Designing a minibinder against a phage tail assembly chaperone

The target was a tail assembly chaperone from unclassified Caudoviricetes.

Target sequence: MATKKADKLPPFSSLPGHELLAPPHSLRPSKRMRLTSVLEPFMGDTADDVNLLAVLADVMEALEDGGFVKDLDAWDKFYDDSDMEDIINLVMAYAGEAAGAKN

Starting binder sequence: SLKKILEEISFEFLDLIDRLAPKSKHKRKLIRFFSKILKAIEFGIKNNISEEEFFKKLNKLFSDSGEDYSPLFAKNFKKFIEFFRKLRKEKA

Modelled complex:
């Protein structure tokens, strides 16, 4: 019975669709910090009070505005081909690595 | 409570997107659209806008999307108003 998934987010680079996005720290710091700001209300104790889909949309917009999405048609296809959980995991893992990429 | 209603809205929207996506093939647009509706609800609650003003904002979101959504989406307009109404009551 696996222990660890409750403790960790999956690594971004292991998730389906990761190849459609530029590496989280390949763009200007201001773009990455925008992702941090968008994600911040979702983090911690306020997550229960936060509108999950509004945060998701803000992250998606930040990715698209920031130039992180190379091919919007492929990005649309990924959405259509994926379960909602996979989409949320990929987008939020990306934002989390951009915000928390301290390694 | 406010927290409870937000949880209800989130679950209902995620469930709707999962049910609609196999047929619509517009999942990115659905996510963006529902998220804009949730943002409009939050904005309206934060700024104490009237139900009528919320309804106008909701109609504008539909108009700006350029999509002729199914009767299922039209049915959900009423539900969006009800969510807003519930949140206003809980905030008070």
């Amino acid at each position: 019975m696996a222990t660890k998934k409750a403790d960790k987010l999956p690594p971004f680079s292991s998730l389906p669709g990761h190849e459609l996005l530029a590496p989280p720290h390949s763009l200007r710091p201001s773009k990455r910090m925008r992702l941090t700001s968008v994600l911040e209300p979702f983090m911690g104790d306020t997550a229960d009070d936060v509108n999950l889909l509004a945060v998701l949309a803000d992250v998606m917009e930040a990715l698209e505005d920031g130039g992180f999405v190379k091919d919007l048609d492929a990005w649309d296809k990924f959405y259509d081909d994926s379960d909602m959980e996979d989409i949320i995991n990929l987008v939020m893992a990306y934002a989390g690595e951009a915000a928390g990429a301290k390694n | 409570s406010l927290k409870k209603i937000l949880e209800e809205i989130s679950f209902e929207f995620l469930d709707l997107i999962d049910r609609l996506a196999p047929k619509s093939k517009h999942k990115r647009k659905l996510i963006r659209f529902f998220s804009k509706i949730l943002k409009a609800i939050e904005f309206g609650i934060k700024n104490n806008i009237s139900e009528e003003e919320f309804f106008k904002k909701l109609n504008k979101l539909f108009s700006d999307s350029g999509e002729d959504y199914s009767p299922l989406f039209a049915k959900n307009f009423k539900k969006f108003i009800e969510f807003f109404r519930k949140l206003r009551k809980e905030k008070a």

None of these binders was made or assayed; all structures and binding effects were computed.

1. The likely effect of L6→Q, R28→K and E42→L was stronger predicted binding than in the starting design. On binder helix 1, Q6 reached target D48 and V50, hydrogen bonding to D48, where leucine had made no lasting contact. On helix 2, K28 kept arginine's salt bridges to target E64 and D76, while L42 settled against target V50 and N51, the latter only grazed by glutamate. These gains may have outweighed the loss of binder R32's salt bridge to target E64. All three substitutions entered the baseline.

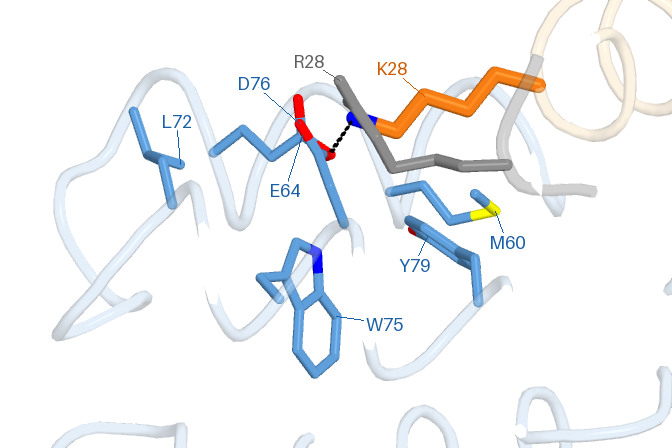
R28→K near target E64, D76 and Y79, with the old side chain gray, the new one orange and target residues blue. Here and below, any dashes link polar atoms that lie close in one sampled model; the text goes by what most predictions agree on, which may be fewer bonds.

2. Seemingly, the predicted affinity of the E7→R, R19→E variant was far lower than the baseline's. Both charge reversals lay on helix 1, where E7 had only brushed target D49 and R19 had no consistent partner. The variant could not be placed reliably on the target, a result those sparse contacts did not explain. The baseline stood.

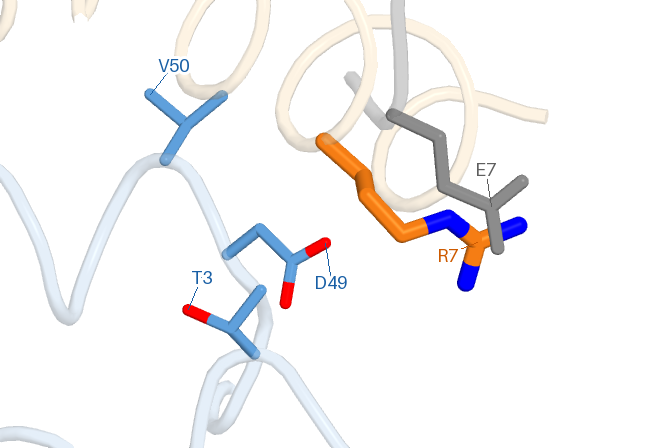
E7→R, overlaid on the earlier design's pose, near target T3, D49 and V50.

3. This round modeled K27→E with I31→H, and the pair appeared to impair binding severely. On helix 2, K27 had hydrogen bonded to the backbone of target Y79 and S82, and I31 had nestled among target L56, A57, M60 and M84. No dependable complex emerged. Glutamate cannot donate lysine's hydrogen bonds and histidine is polar for such a greasy patch, so either could have been responsible. Neither was kept.

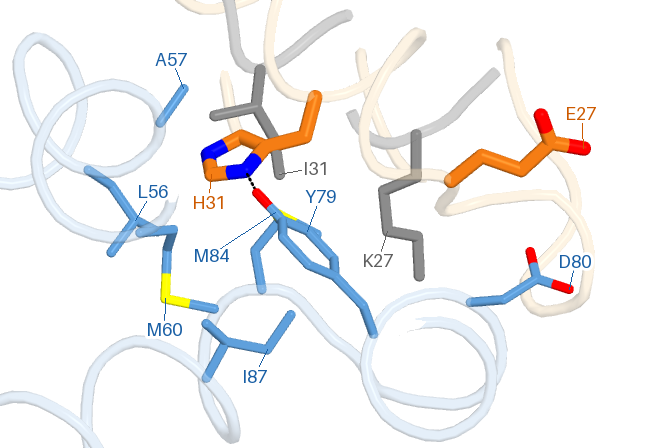
I31→H and K27→E beside target L56, M60, Y79 and M84.

4. The likely effect of D18→N with L38→E was much weaker predicted binding. D18, on helix 1, had hydrogen bonded to the backbone of target M84, despite the like charge of target D83 nearby. L38, on helix 2, had rested on target L53 and A54. The variant's binding geometry was uncertain, and this round alone could not separate the two substitutions. The baseline was unchanged.

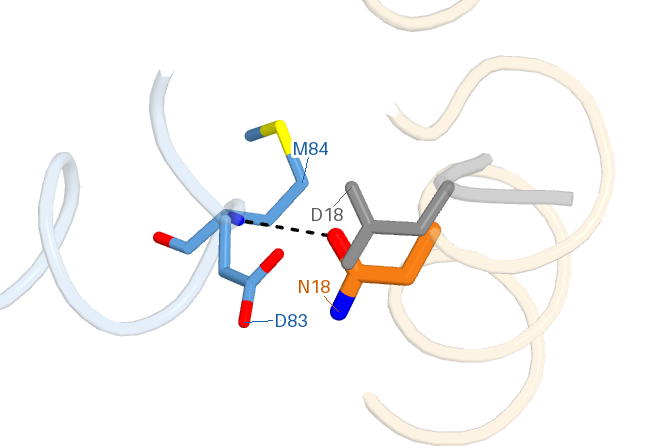
D18→N beside target D83 and M84.

5. With S10→N and L38→E, predicted affinity seemed higher than the baseline's. N10, on helix 1, lay against target L52, where serine had only skimmed the surface. E38 hydrogen bonded to the backbone of target L52, L53 and A54, which leucine's side chain could not do. Those residues begin a helix, whose free amide groups suit a carboxylate cap. Both substitutions were carried forward. In hindsight, D18→N became the likelier cause of the loss in round 4, unless E38 depended on N10.

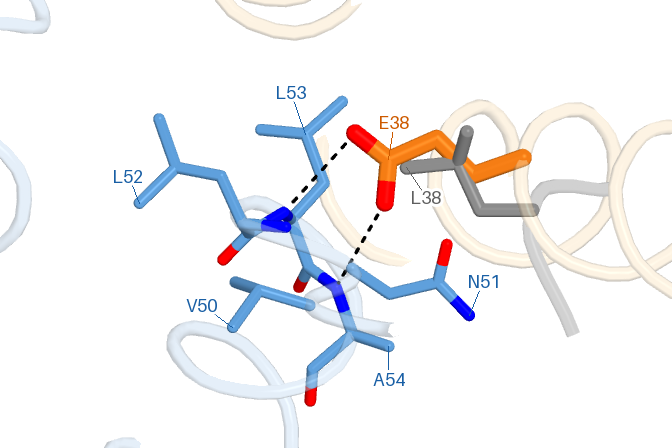
L38→E beside target N51, L52, L53 and A54.

6. Modeled next were F11→Y and F13→L on helix 1, which appeared to impair binding greatly. F11 had leaned on target A2, whereas Y11 scarcely reached target M1. L13 still met target L53, though with a smaller side chain, and binder Q6 lost a hydrogen bond to the backbone of target D48. These modest shifts did not readily explain so large a drop. The pair was discarded.

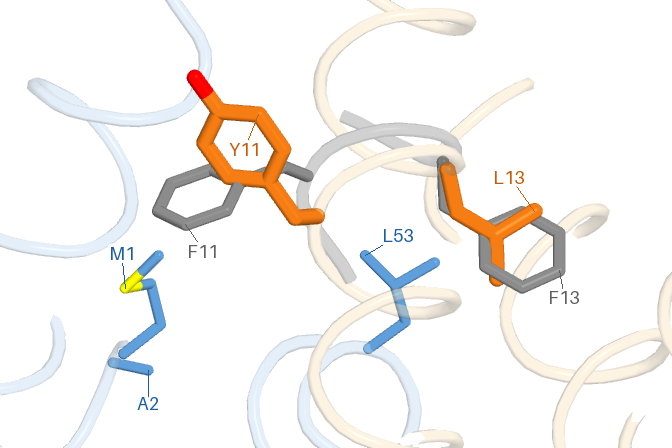
F13→L and F11→Y with target M1, A2 and L53.

7. The expected effect of I17→L with L42→R was much weaker binding in the model. On helix 1, L17 retained isoleucine's contacts with target L53 and M84. R42 hydrogen bonded to target N51, which leucine only brushed in this baseline, while binder Q6 again lost its backbone bond to target D48. Altered branching at position 17 or a bulky charge at 42 may have fitted poorly, but the contacts showed no clear cause. The baseline stayed.

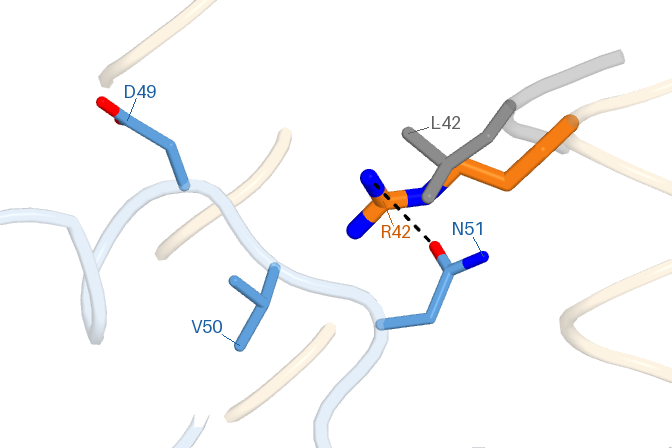
L42→R near target D49, V50 and N51.

8. The F13→L, S35→G, E38→Q variant seemingly had about the same predicted affinity as the baseline. Q38 preserved the hydrogen bonds to the backbone of target L52, L53 and A54, suggesting that a neutral amide could also cap that helix. G35, on helix 2, gave up serine's close fit against target L53 and A54, and binder N10 gained a bond to the backbone of target L52. Both F13→L and the loss of Q6's bond to target D48 recurred here, so neither seemed sufficient to explain round 6. Nothing was adopted.

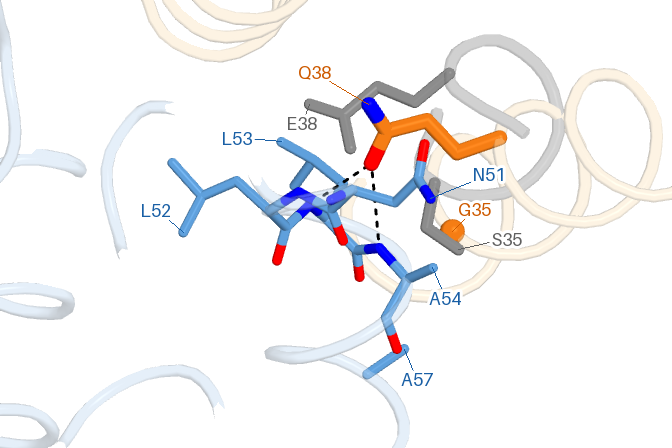
E38→Q and S35→G near target L52, L53, A54 and A57.

9. As modeled, K28→R with L42→M appeared to impair binding. R28 made the same salt bridges to target E64 and D76 as lysine, while M42 lost even leucine's glancing contacts. Binder R32 gained a salt bridge to target D58, but binder I31 came away from target L56 and M60. Looser hydrophobic packing may have cost more than the new charge pair returned. The baseline was retained.

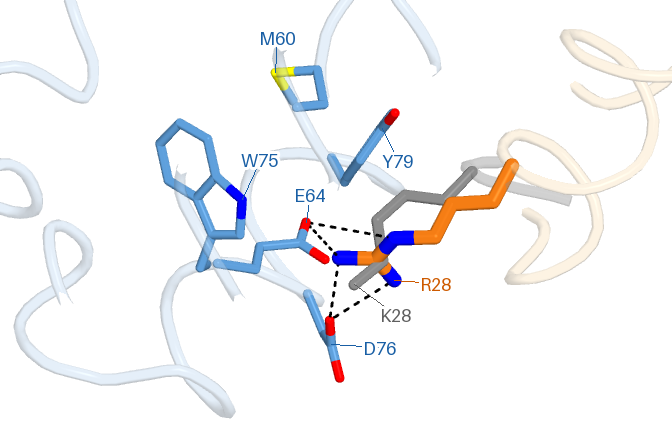
K28→R among target M60, E64, D76 and Y79.

10. The likely effect of L14→R, D18→S and R32→K was far weaker computed binding. On helix 1, L14 had sat against target L52, M84 and I88, and D18 had bonded to the M84 backbone; R32, on helix 2, had been marginal. The variant found no convincing placement. A charge in the hydrophobic patch, or too short a side chain at 18, seemed more plausible causes than the conservative change at 32. All were dropped.

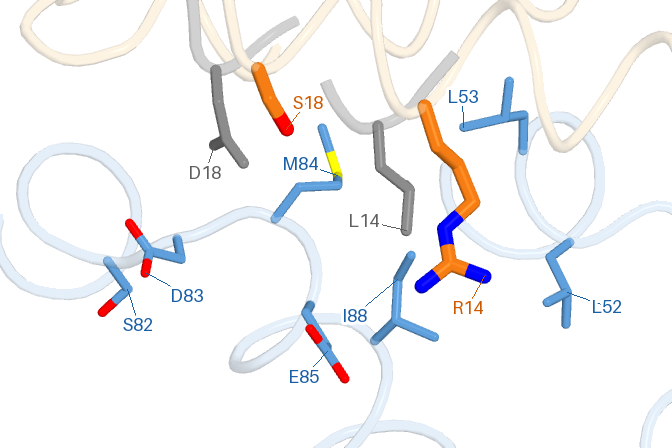
L14→R and D18→S near target L52, D83, M84 and I88.

11. For N10→Q, I31→K and E38→Q together, computed affinity seemed far below the baseline's. N10 had touched target L52, E38 had capped the helix starting there, and I31 had lain among target L56, M60, Y79 and M84. The new contacts could not be established. Since Q38 had been tolerated in round 8, lysine in the nonpolar site was the leading suspect, though the longer Q10 could not be cleared. The baseline held.

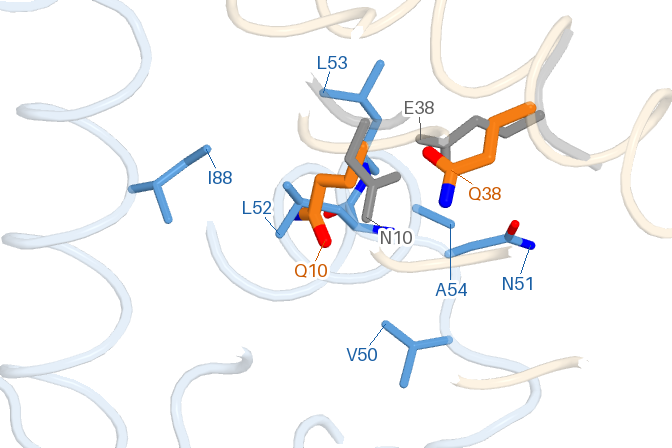
E38→Q and N10→Q, overlaid on the earlier design's pose, near target N51, L52, L53 and A54.

12. This round modeled D18→N and S35→Y, which appeared to impair binding sharply. S35 had fitted close against target L53 and A54, probably leaving little room for a ring. Asparagine at 18 removed a charge near target D83, but may have been a poorer partner for the backbone of target M84. As in round 4, no trustworthy complex resulted, and neither substitution was kept.

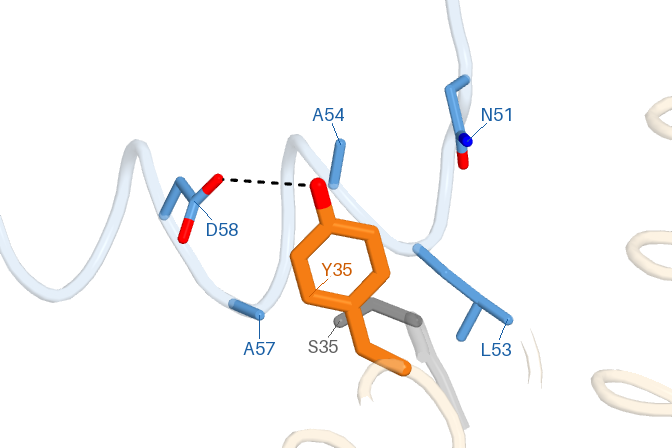
S35→Y beside target L53, A54, A57 and D58.

13. The likely effect of F13→N, I17→M and L42→V was much weaker predicted binding. F13 and I17 had both covered target L53, with I17 also reaching target M84, whereas L42 had been peripheral. The variant's position on the target was unresolved. A small polar residue at 13 may have broken up the hydrophobic cover, although its effect was not isolated. The baseline remained.

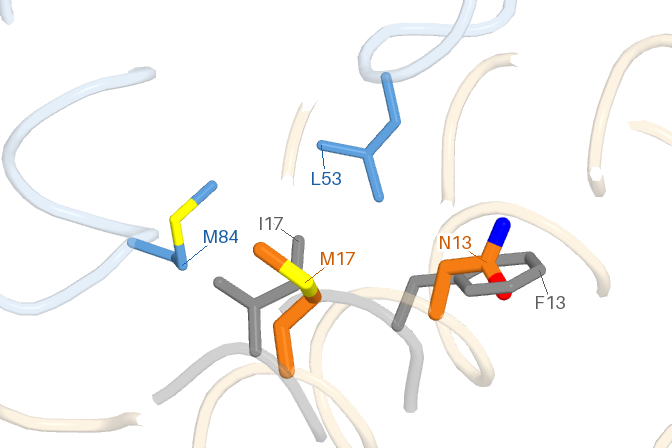
I17→M and F13→N with target L53 and M84.

14. Seemingly, the F13→H, I17→L variant had far lower modeled affinity than the baseline. The same binder contacts with target L53 and M84 were at stake, and again no reliable arrangement was found. Histidine kept a ring but added polarity, and I17→L had also featured in the loss in round 7, so either could have contributed. Both were set aside.

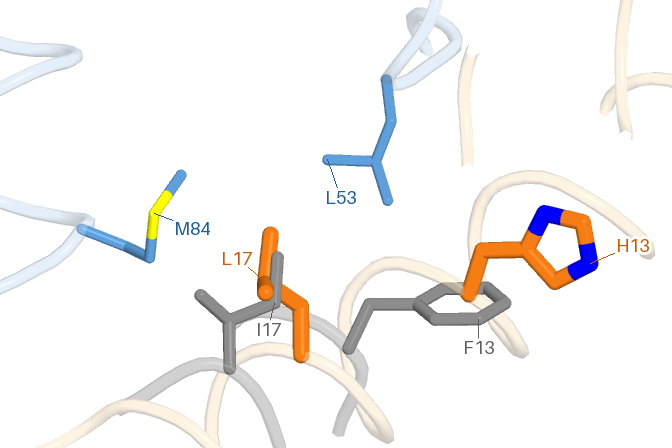
I17→L and F13→H with target L53 and M84.

15. Modeled here were S35→G and L42→S, which appeared to enhance binding. S42 hydrogen bonded to target N51, on a loop that leucine had merely skimmed, and G35 touched target L53 and A54 more lightly than serine had. Small residues may have let helix 2 sit more comfortably. R42 had also bonded to N51 in round 7, so that bond alone guaranteed nothing. Both substitutions joined the baseline.

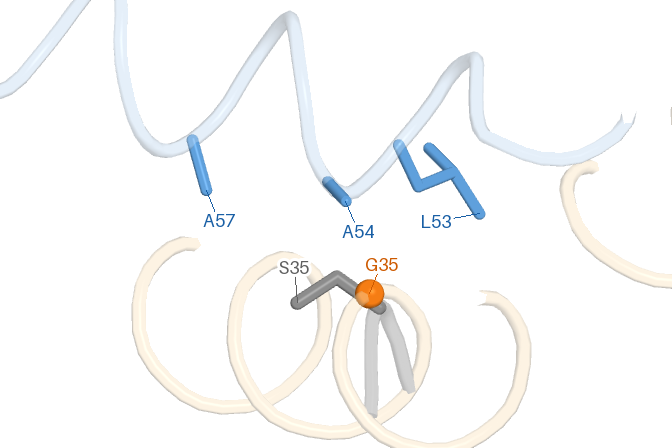
S35→G facing target L53, A54 and A57.

16. The likely effect of K39→R with K91→S was stronger predicted binding. On helix 2, R39 kept lysine's contact with target A54 and formed a salt bridge to target D58, which K39 had made in the starting design but lacked in the baseline. Position 91, on helix 4, had no stable target contact before or after. Arginine's reach was therefore the more plausible explanation, though the two were not tried separately. Both were carried forward.

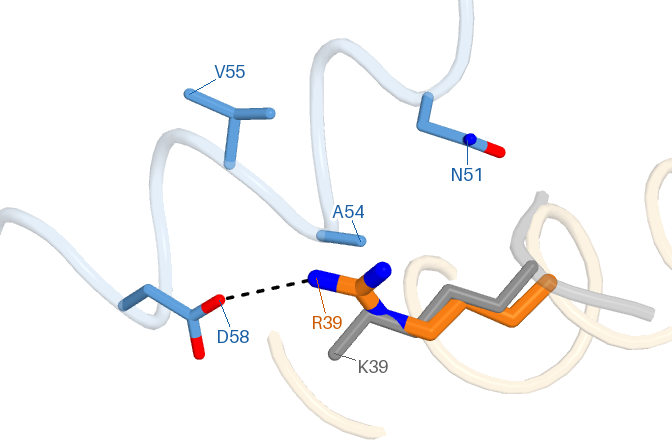
K39→R near target A54, V55 and D58.

17. With F11→W, R32→D and E38→M, predicted affinity seemed far lower than the baseline's. M38 lay against target V50 and N51 but lost glutamate's hydrogen bonds to the helix backbone. W11 met target K4 and E85 instead of M1, D32 stayed marginal, and binder K27 lost its packing against target Y79. The missing cap offered the clearest explanation, though an added acid facing an acidic surface may also have hurt. None was kept.

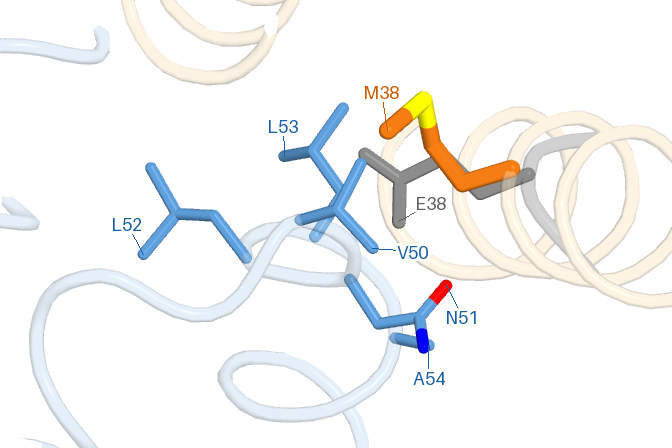
E38→M beside target V50, N51, L52, L53 and A54.

The best design came from round 16 and was predicted to bind far better than the start, in a confidently modeled complex. It carried L6→Q, S10→N, R28→K, S35→G, L38→E, K39→R, E42→S and K91→S.

Final binder sequence: SLKKIQEEINFEFLDLIDRLAPKSKHKKKLIRFFGKIERAISFGIKNNISEEEFFKKLNKLFSDSGEDYSPLFAKNFKKFIEFFRKLRKESA

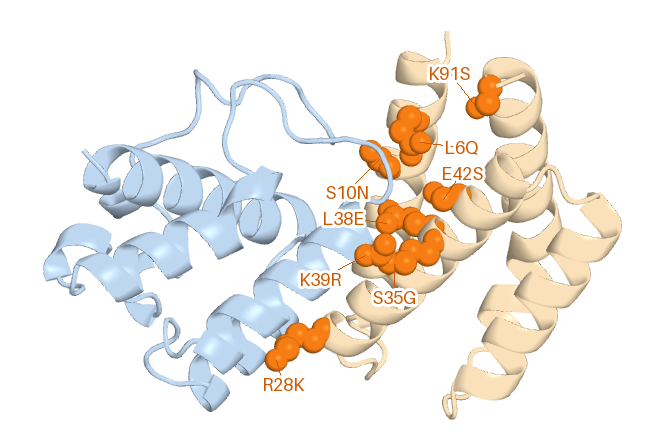
The final complex, with the target pale blue, the binder pale orange and side chains that differ from the start as orange spheres.

The predictions favored a hydrophobic center, with binder F13, L14, I17, I31 and F34 covering target L53, L56, M60, M84 and I88. Around it, they favored polar side chains that engaged the target backbone: glutamate, or possibly glutamine, at 38 to cap the helix beginning at target L52, along with binder N10, D18 and K27. Basic residues suited the acidic rim, with binder K28 pairing with target E64 and D76, and binder R39 with target D58. Small residues were preferred at 35 and 42, with S42 and Q6 meeting the target loop from D49 to N51.

The predictions disfavored variants with polar or charged residues at binder positions 13, 14 or 31, replacements for I17 or D18, bulk at 35, or a return to a nonpolar side chain at 38. Larger rings at 11 and the charge reversals at 7 and 19 also accompanied large predicted losses, for unclear reasons. Because every round combined substitutions, each preference for a single position remained an inference.